# Mutating a nanobody against an OmpA family protein

The target is an OmpA family protein from Flavobacterium sp.

Target sequence: MLRKISILFILICGVELSAQEQISFYFDSNKFELNKKETNKLNQWILTNNNNKIVAIHGFTDEDGTTGFNDTLARKRVDFVYGIVKDQIKIRDDFKTLSFGEKFQQSANKAENRKVTVYY

Starting nanobody: QVQLQESGGGLVQPGGSLRLSCAASGDISGIAGVGWYRQAPGHQRELVAVKDLLFLTLYTESVKGRFTISRDNARKMVYLQMNSLKPEDTAVYYCNAKYSSGPNGRLEEYDYWGQGTQVTVSS

This is the structural model for those sequences.
């Protein structure tokens, strides 16, 4: 009983570090649906995480294309992933999505910016 | 409707510090995140920092370790602490609030923007 309380307290302090888990799924250029490899990754993640709740989904694009095109593309990527997961994993009541388009380039490698990140 | 008003910009020497403030007014229900963007002359507006209402925080790589976004929900304030400023940080800085609908129905997103505050880093 004491060990569980200590783990919970560490997880509340270290849960701010470890309870916020994330996974990213990557898209081909100008695509808003995942290819087969990334679809398999998503399905495998669902099977191993069905006891978790989704907290947020963020969408991104690389810098290629117009701002309007990339805003729409980031949104469609978020919608695609949300559409797959919403009936298979619990969604937290305060769940929100954010789509950044090309306005946030996290990597010099364009492929690494064409992503959706799920927080759970 | 949300209105955003930035303050705290100015001229500073390299290595110096500034703290930007953003006051929000209006109905902030539905705001999913707050952030700071910047735009230098001849460049597109770029994200500097964003903070989810929960606990998620993102920074562009060039400012990590130097800039800190924070907020005070009770006062409807967002802050950007900028340390170790460099000439490449020179830009107009915009406060941003991101609306997102909840999981019911169609997901919708808006951005609200302040008018901007100039930050100039020069010797």
């Amino acid at each position: 009983m004491l060990r569980k309380i200590s783990i919970l307290f560490i997880l509340i302090c270290g849960v701010e570090l470890s309870a916020q888990e994330q996974i990213s799924f990557y898209f081909d250029s100008n695509k808003f649906e995942l290819n087969k490899k990334e679809t398999n990754k998503l399905n495998q993640w669902i099977l191993t995480n069905n006891n978790n709740k989704i907290v947020a989904i963020h969408g991104f694009t690389d810098e290629d294309g117009t701002t309007g095109f990339n805003d729409t593309l980031a949104r469609k990527r978020v919608d695609f992933v949300y559409g797959i997961v919403k009936d298979q994993i619990k969604i937290r009541d305060d769940f929100k999505t954010l789509s950044f388009g090309e306005k946030f380039q996290q990597s010099a490698n364009k492929a690494e910016n064409r992503k959706v990140t799920v927080y759970y | 409707q949300v209105q955003l008003q930035e303050s705290g910009g100015g001229l500073v020497q390299p290595g110096g510090s500034l703290r930007l403030s953003c006051a929000a007014s209006g109905d902030i229900s539905g705001i999913a995140g707050v952030g700071w963007y910047r735009q230098a002359p001849g460049h597109q507006r770029e994200l500097v920092a964003v903070k989810d209402l929960l606990f998620l925080t993102l920074y562009t790589e060039s400012v990590k370790g130097r800039f800190t976004i924070s907020r005070d929900n009770a006062r409807k304030m967002v802050y950007l602490q900028m340390n170790s400023l460099k000439p490449e940080d020179t830009a107009v800085y915009y406060c941003n609030a991101k609306y997102s609908s909840g999981p019911n129905g169609r997901l919708e997103e808006y951005d609200y923007w302040g008018q901007g505050t100039q930050v100039t880093v020069s010797s």

All structures and binding changes described here are computed predictions, not experimental observations.

## Step 1: F55G

Problem: The binder's Phe55, in CDR2, rests against target Gln20. What happens when F55G removes its side chain?

Solution: Predicted binding is about the same, so Phe55 stays. Glycine makes no lasting contact, and other contacts rearrange: binder Leu56 leaves target Tyr119, while binder Asp52 gains a hydrogen bond to target His58. The gains may offset the losses.

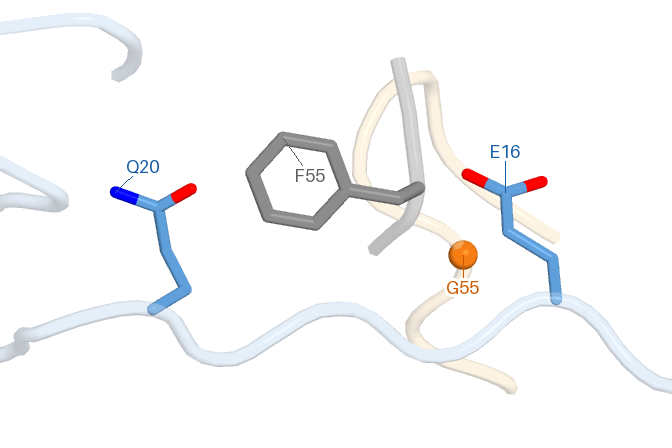
F55G near target Glu16 and Gln20, with the old side chain in gray, the new residue in orange and target residues in blue. The close-ups each come from a single predicted structure, whose polar contacts are dashed; only those that persist from model to model count as bonds in the text.

## Step 2: L58M

Problem: Binder Leu58, in CDR2, touches target Phe104. How does the longer, more flexible side chain of L58M fare?

Solution: The two designs are comparable by the score, and leucine remains. Methionine reaches target His58, Phe60, Phe100 and Phe104, but the cost of ordering a flexible chain may cancel the extra packing.

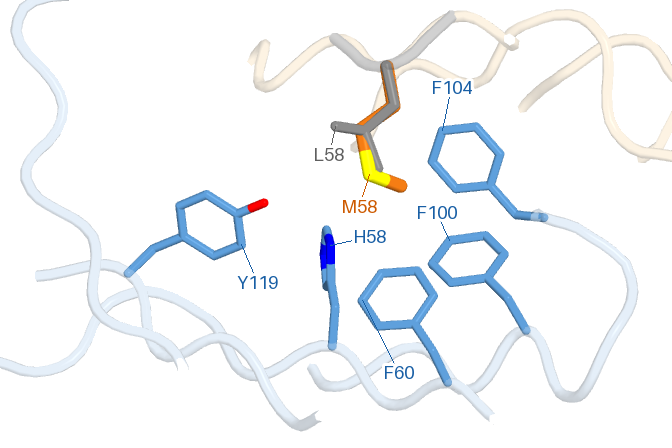
L58M among target His58, Phe60, Phe100, Phe104 and Tyr119.

## Step 3: F55I

Problem: F55I replaces the CDR2 ring lying against target Gln20 with a branched aliphatic group. Does the shape matter?

Solution: Little change in binding is expected, and the mutation is not adopted. Isoleucine still touches target Gln20. Together with step 1, this suggests that the starting design needs no aromatic ring here.

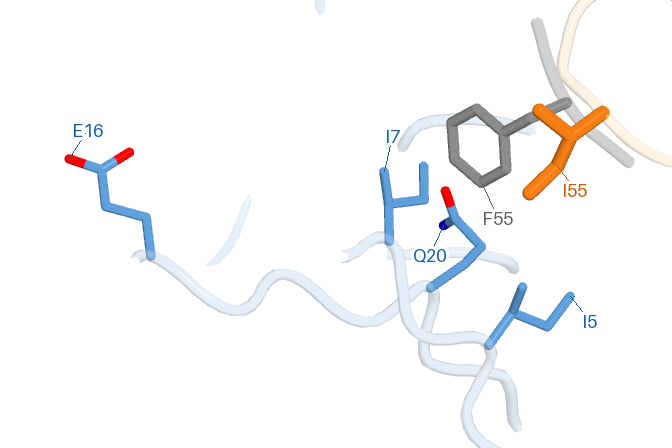
F55I with target Ile5, Ile7, Glu16 and Gln20.

## Step 4: K98Y

Problem: Binder Lys98, in CDR3, lies against target Leu98 and Phe100. What does K98Y do beside these hydrophobic residues?

Solution: It is predicted to weaken binding, so lysine stays. The complex has no reliable pose from which to read new contacts. Perhaps lysine's slender chain fits a space that a rigid ring cannot.

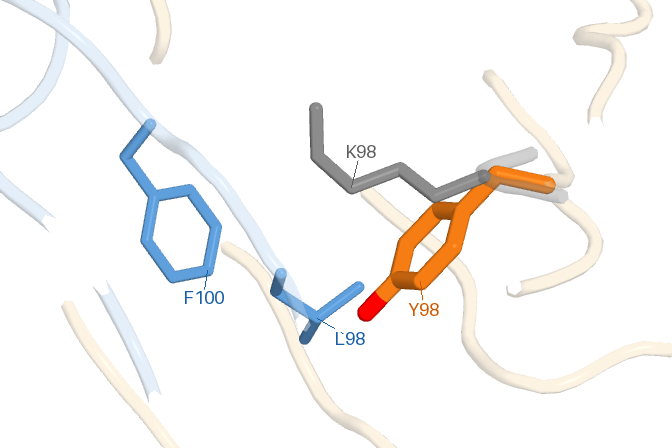
K98Y beside target Leu98 and Phe100.

## Step 5: P103K

Problem: Binder Pro103, in CDR3, forms a backbone hydrogen bond to target Tyr82. What follows when P103K frees the backbone and adds a positive charge?

Solution: The result is roughly a tie by the score, and proline is retained. Lysine finds no stable partner and the binder shifts, with its Val50 reaching target Phe104 while its Leu47 and Lys98 leave target Phe100. These and other rearrangements appear to balance.

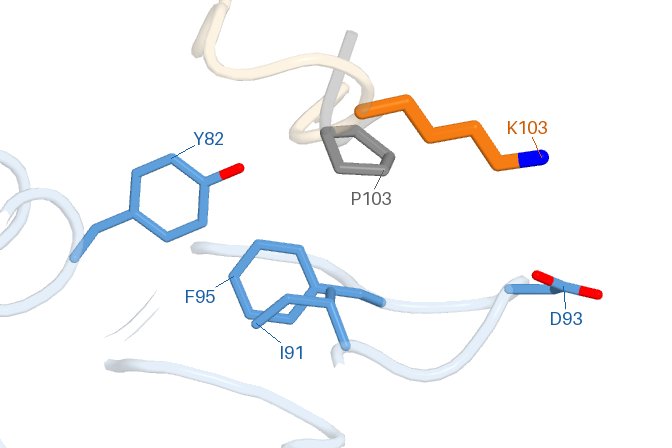
P103K near target Tyr82, Ile91, Asp93 and Phe95.

## Step 6: F55G+K98E

Problem: Binder Phe55 touches target Gln20, and binder Lys98 touches target Leu98 and Phe100. What comes of F55G+K98E, which removes the ring and reverses the charge?

Solution: The pair is expected to hurt and is dropped. No dependable pose emerges. Since F55G alone is neutral, suspicion falls on K98E. Glutamate, like tyrosine, may be a poor substitute for lysine's long, flexible, positively charged side chain.

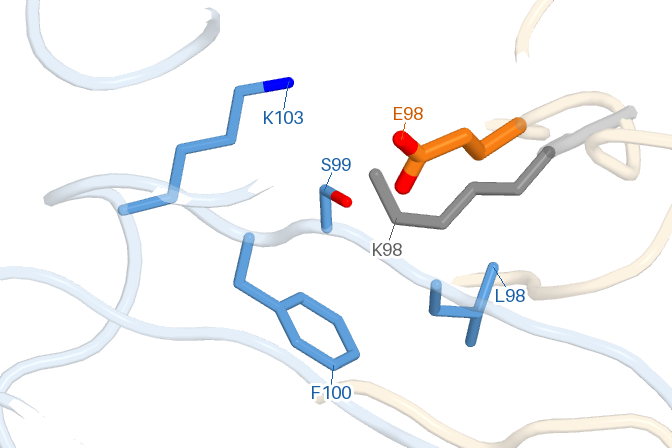
K98E with target Leu98, Ser99, Phe100 and Lys103.

## Step 7: I31L

Problem: Binder Ile31, in CDR1, has no consistent contact with the target. Does moving its branch point with I31L make a difference?

Solution: I31L is predicted to strengthen binding and gives the best design so far. Leucine also stays off the target. Elsewhere, binder Leu58 gains target Phe100, and binder Lys98 hydrogen-bonds to the backbone of target Ser99, while binder Ser100 and Glu109 lose bonds to target Lys96 and Thr97, respectively. The benefit is probably indirect, perhaps through the way the loops settle.

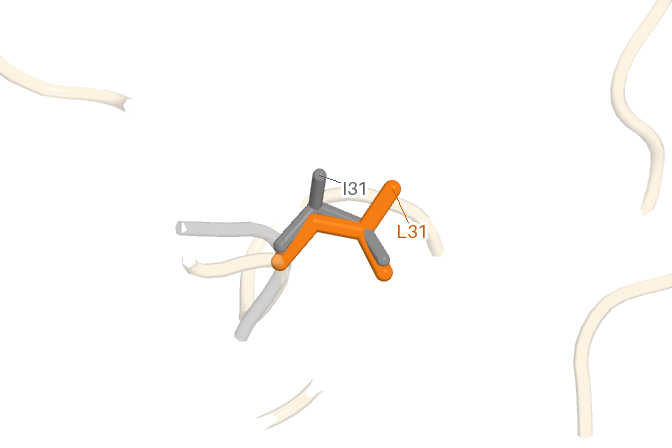
I31L, with no target residue close enough to draw.

## Step 8: P103M+E109Y

Problem: In CDR3, Pro103 now grazes target Phe95. Binder Glu109 lies against target Leu98 and Ser99, hydrogen-bonding to that serine's side chain and backbone. How does P103M+E109Y compare?

Solution: It is far inferior by the score and is rejected. The pose becomes uncertain. Tyrosine cannot reproduce a carboxylate's hydrogen bonds, which makes E109Y a plausible cause, but the loss of proline may contribute too.

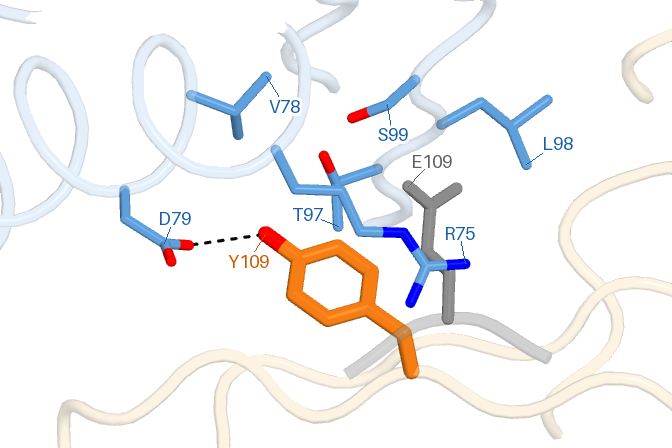
E109Y with target Arg75, Val78, Asp79, Thr97, Leu98 and Ser99.

## Step 9: S100A+P103Y

Problem: Binder Ser100, in CDR3, hydrogen-bonds to the backbone of target Thr97, while binder Pro103 brushes target Phe95. What does S100A+P103Y do?

Solution: The prediction is weaker binding, so neither mutation is kept. Alanine only skims target Lys96, and tyrosine skims target Tyr82 and Phe95. Binder Leu107 gains a backbone hydrogen bond to target Arg75, apparently too little compensation for losing serine's hydroxyl, proline's rigidity or both.

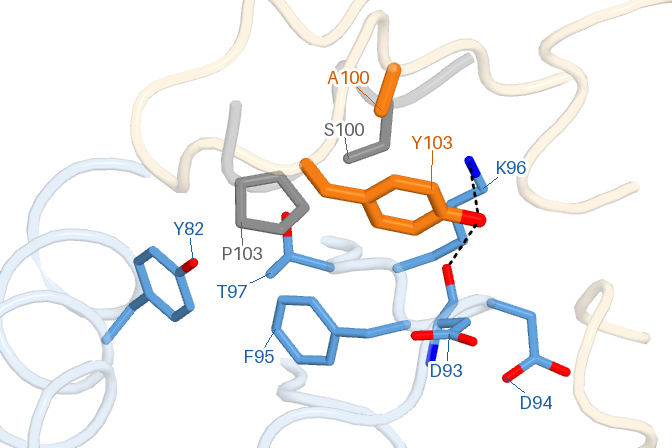
S100A+P103Y near target Tyr82 and the stretch from Asp93 to Thr97.

## Step 10: P103K

Problem: With I31L in place, binder Pro103 has only its light contact with target Phe95. How does P103K fare in this setting?

Solution: This time it is expected to hurt, and proline stays. Lysine again finds no steady partner, although binder Leu107 gains target Thr97. The contacts do not explain the difference from step 5, but proline's value may depend on the surrounding loops.

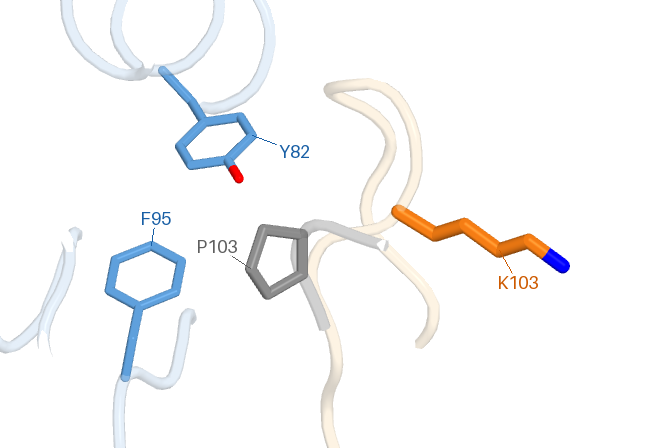
P103K beside target Tyr82 and Phe95.

## Step 11: L56I

Problem: Binder Leu56, in CDR2, sits against target Gln20 and Tyr119. What is the effect of L56I, which keeps the size but alters the branching?

Solution: The mutant is superior by the score, and L56I joins I31L. Isoleucine keeps target Tyr119 and trades Gln20 for His58. Branching nearer the backbone may fit these two strand-borne rings more snugly.

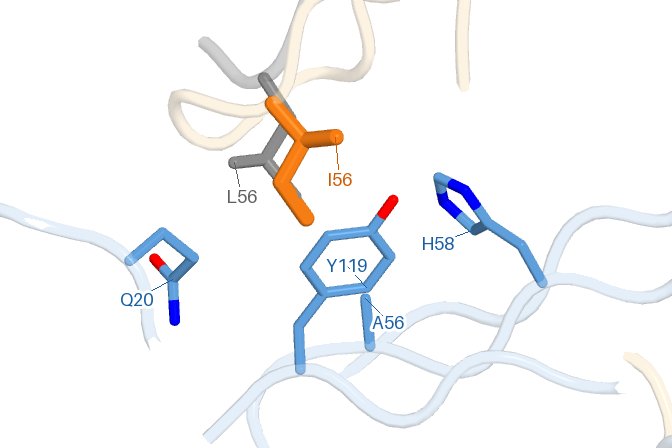
L56I with target Gln20, Ala56, His58 and Tyr119.

## Step 12: I28S

Problem: Binder Ile28, in CDR1, makes no lasting target contact. What happens when I28S makes it small and polar?

Solution: I28S is predicted to weaken binding and is set aside. Serine does not engage the target either, while binder Pro103 and Leu107 gain packing against target Phe95 and Tyr82, respectively. These contacts do not account for the decline.

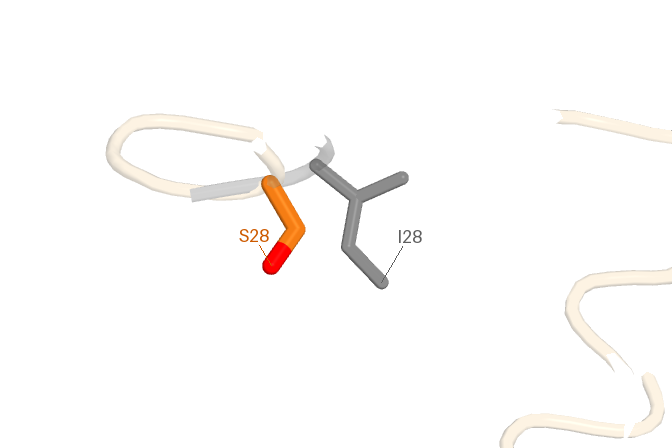
I28S, with no target residue near enough to show.

## Step 13: L53T+G102V

Problem: Leu53, in CDR2, has no stable target partner, and Gly102, in CDR3, forms a backbone hydrogen bond to target Thr97. What does L53T+G102V bring?

Solution: The pair is expected to help, and both enter the best design so far. Threonine lightly touches target Asp94 and Lys96. Valine settles against target Tyr82 and Phe95, and binder Leu107 also meets that tyrosine. Covering this aromatic patch may contribute, but neither mutation is tested alone.

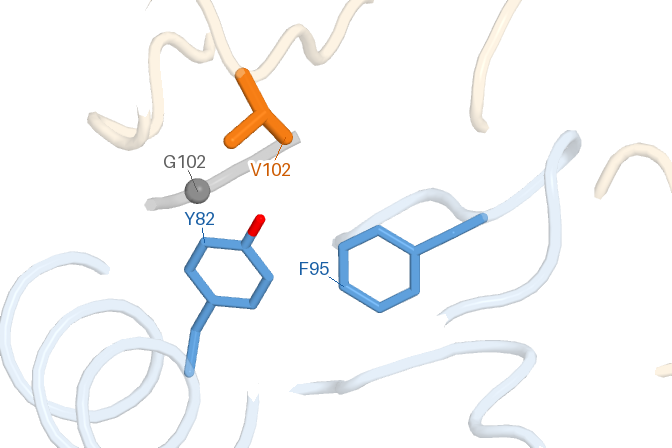
G102V by target Tyr82 and Phe95, with the old binder laid onto the new pose.

## Step 14: I56F+L107R

Problem: Binder Ile56 touches target Tyr119, while Leu107, in CDR3, sits among target Val78, Asp79, Tyr82 and Thr97. How does I56F+L107R fare, with its larger ring and added charge?

Solution: Predicted binding weakens sharply, and both mutations are discarded. Phenylalanine touches target His58 and Tyr119, but arginine holds no contact, even with the acidic target Asp79. Losing leucine's packing between helix and strand is a likely cause, though I56F may share the blame.

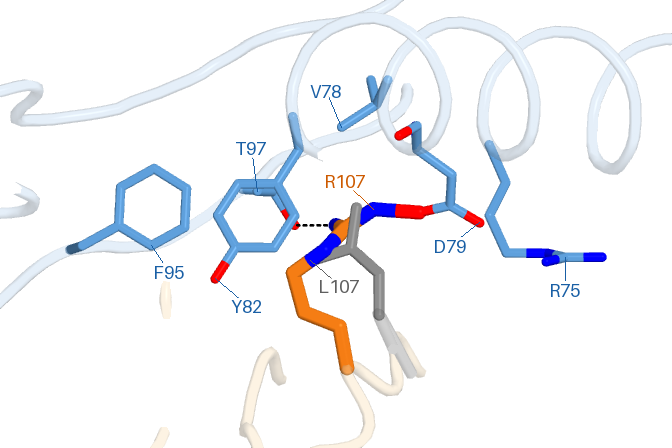
L107R with target Arg75, Val78, Asp79, Tyr82, Phe95 and Thr97.

## Step 15: S100T+V102I

Problem: Binder Ser100 bonds to the backbone of target Thr97, and binder Val102 lies on target Tyr82 and Phe95. What if S100T+V102I enlarges each by one carbon?

Solution: The score hardly moves, so serine and valine remain. Threonine only brushes target Thr97, and isoleucine has no steady contact. The contacts leave this tie unexplained, which cautions against crediting step 13 to valine's packing alone.

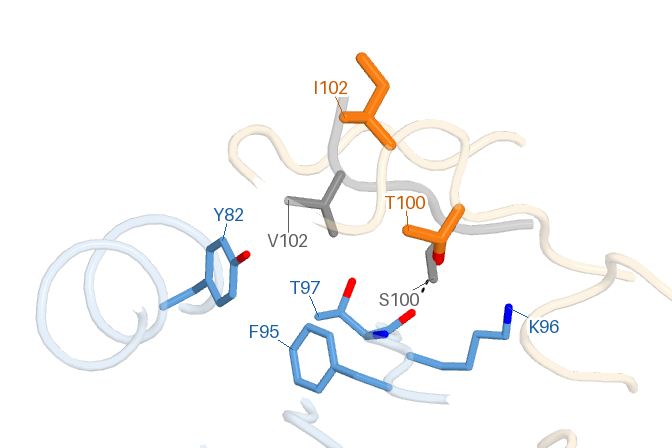
S100T+V102I near target Tyr82, Phe95, Lys96 and Thr97.

## Step 16: F55Q

Problem: Binder Phe55 still rests against target Gln20. What does F55Q do by putting a polar amide there?

Solution: It is expected to hurt considerably, and phenylalanine stays. Glutamine makes no stable contact. Binder Asp52 gains a hydrogen bond to target His58, while binder Lys98 loses its bond to the backbone of target Ser99. Glycine gives up the Gln20 contact harmlessly in step 1, so the penalty may reflect glutamine's polarity or the mutations adopted since.

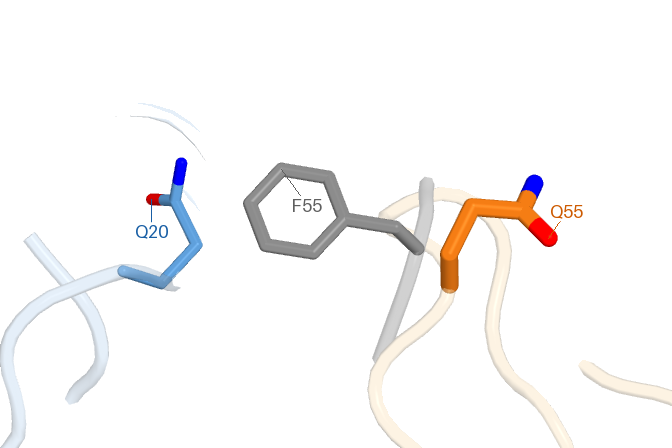
F55Q beside target Gln20.

## Step 17: I28S+G30S

Problem: In CDR1, Ile28 has no steady target contact and Gly30 just reaches target Lys96. What results from I28S+G30S?

Solution: The pair is predicted to strengthen binding and is kept. Binder Ser28 remains off the target, and Ser30 only grazes target Lys96. Binder Ser100 now packs against target Thr97, and binder Glu109 hydrogen-bonds to it while losing its packing against target Leu98 and Ser99. The effect seems indirect, and the contrast with step 12 could come from G30S or from the intervening L53T+G102V.

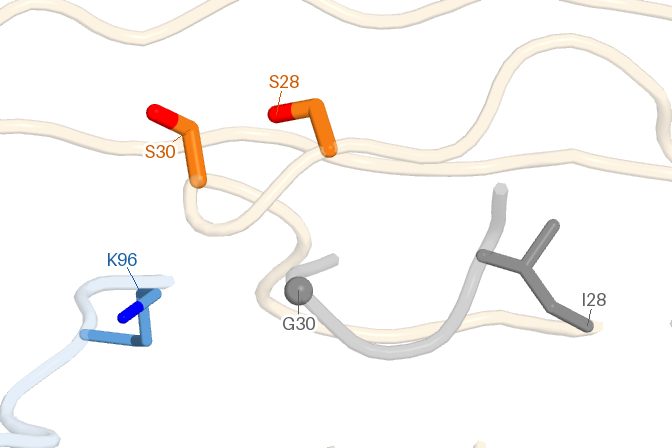
I28S+G30S with target Lys96, the old binder overlaid on the new pose.

## The best design and what the predictions favor

The best design overall carries I28S+G30S+I31L+L53T+L56I+G102V. It is far superior to the start by the score, and its interface is predicted with confidence.

Final sequence: QVQLQESGGGLVQPGGSLRLSCAASGDSSSLAGVGWYRQAPGHQRELVAVKDTLFITLYTESVKGRFTISRDNARKMVYLQMNSLKPEDTAVYYCNAKYSSVPNGRLEEYDYWGQGTQVTVSS

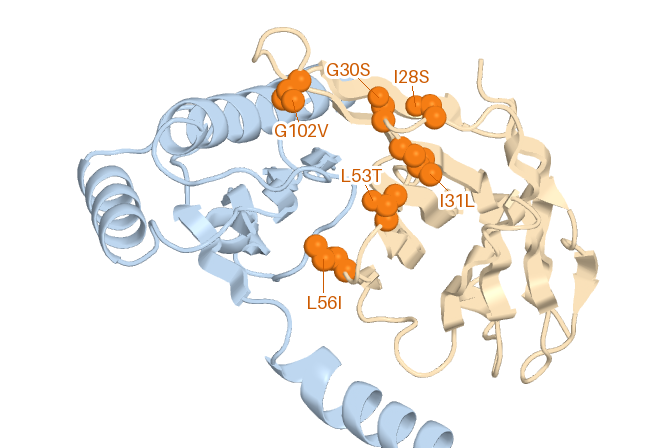
The whole final complex, with the target in pale blue, the binder in pale orange and side chains that differ from the start as orange spheres.

The predictions favor hydrophobic cover for target Phe100 and Phe104, supplied by binder Leu47, Val50 and Leu58, with framework Tyr37 and Trp113 against target Lys103. At binder position 56, isoleucine is preferred to leucine beside target His58 and Tyr119.

Along the target strand from Lys96 to Ser99, they favor a mix of packing and hydrogen bonds. Binder Ala32 and the slender Lys98 lie against target Leu98, the hydroxyl of binder Ser100 bonds to the backbone of target Thr97, and the carboxylate of binder Glu109 bonds to target Thr97 and Ser99. At the neighboring helix, the aliphatic binder residues Val102 and Leu107 cover target Tyr82 and Val78.

In the binder, the predictions disfavor tyrosine and probably glutamate at position 98, and glutamine at 55. Replacing Pro103 never yields a gain, and arginine at 107 and tyrosine at 109 look risky, though each is tested only in a pair. The favored CDR1 has Ser28, Ser30 and Leu31, which scarcely meet the target, so mutations there are best judged in the context of the whole design.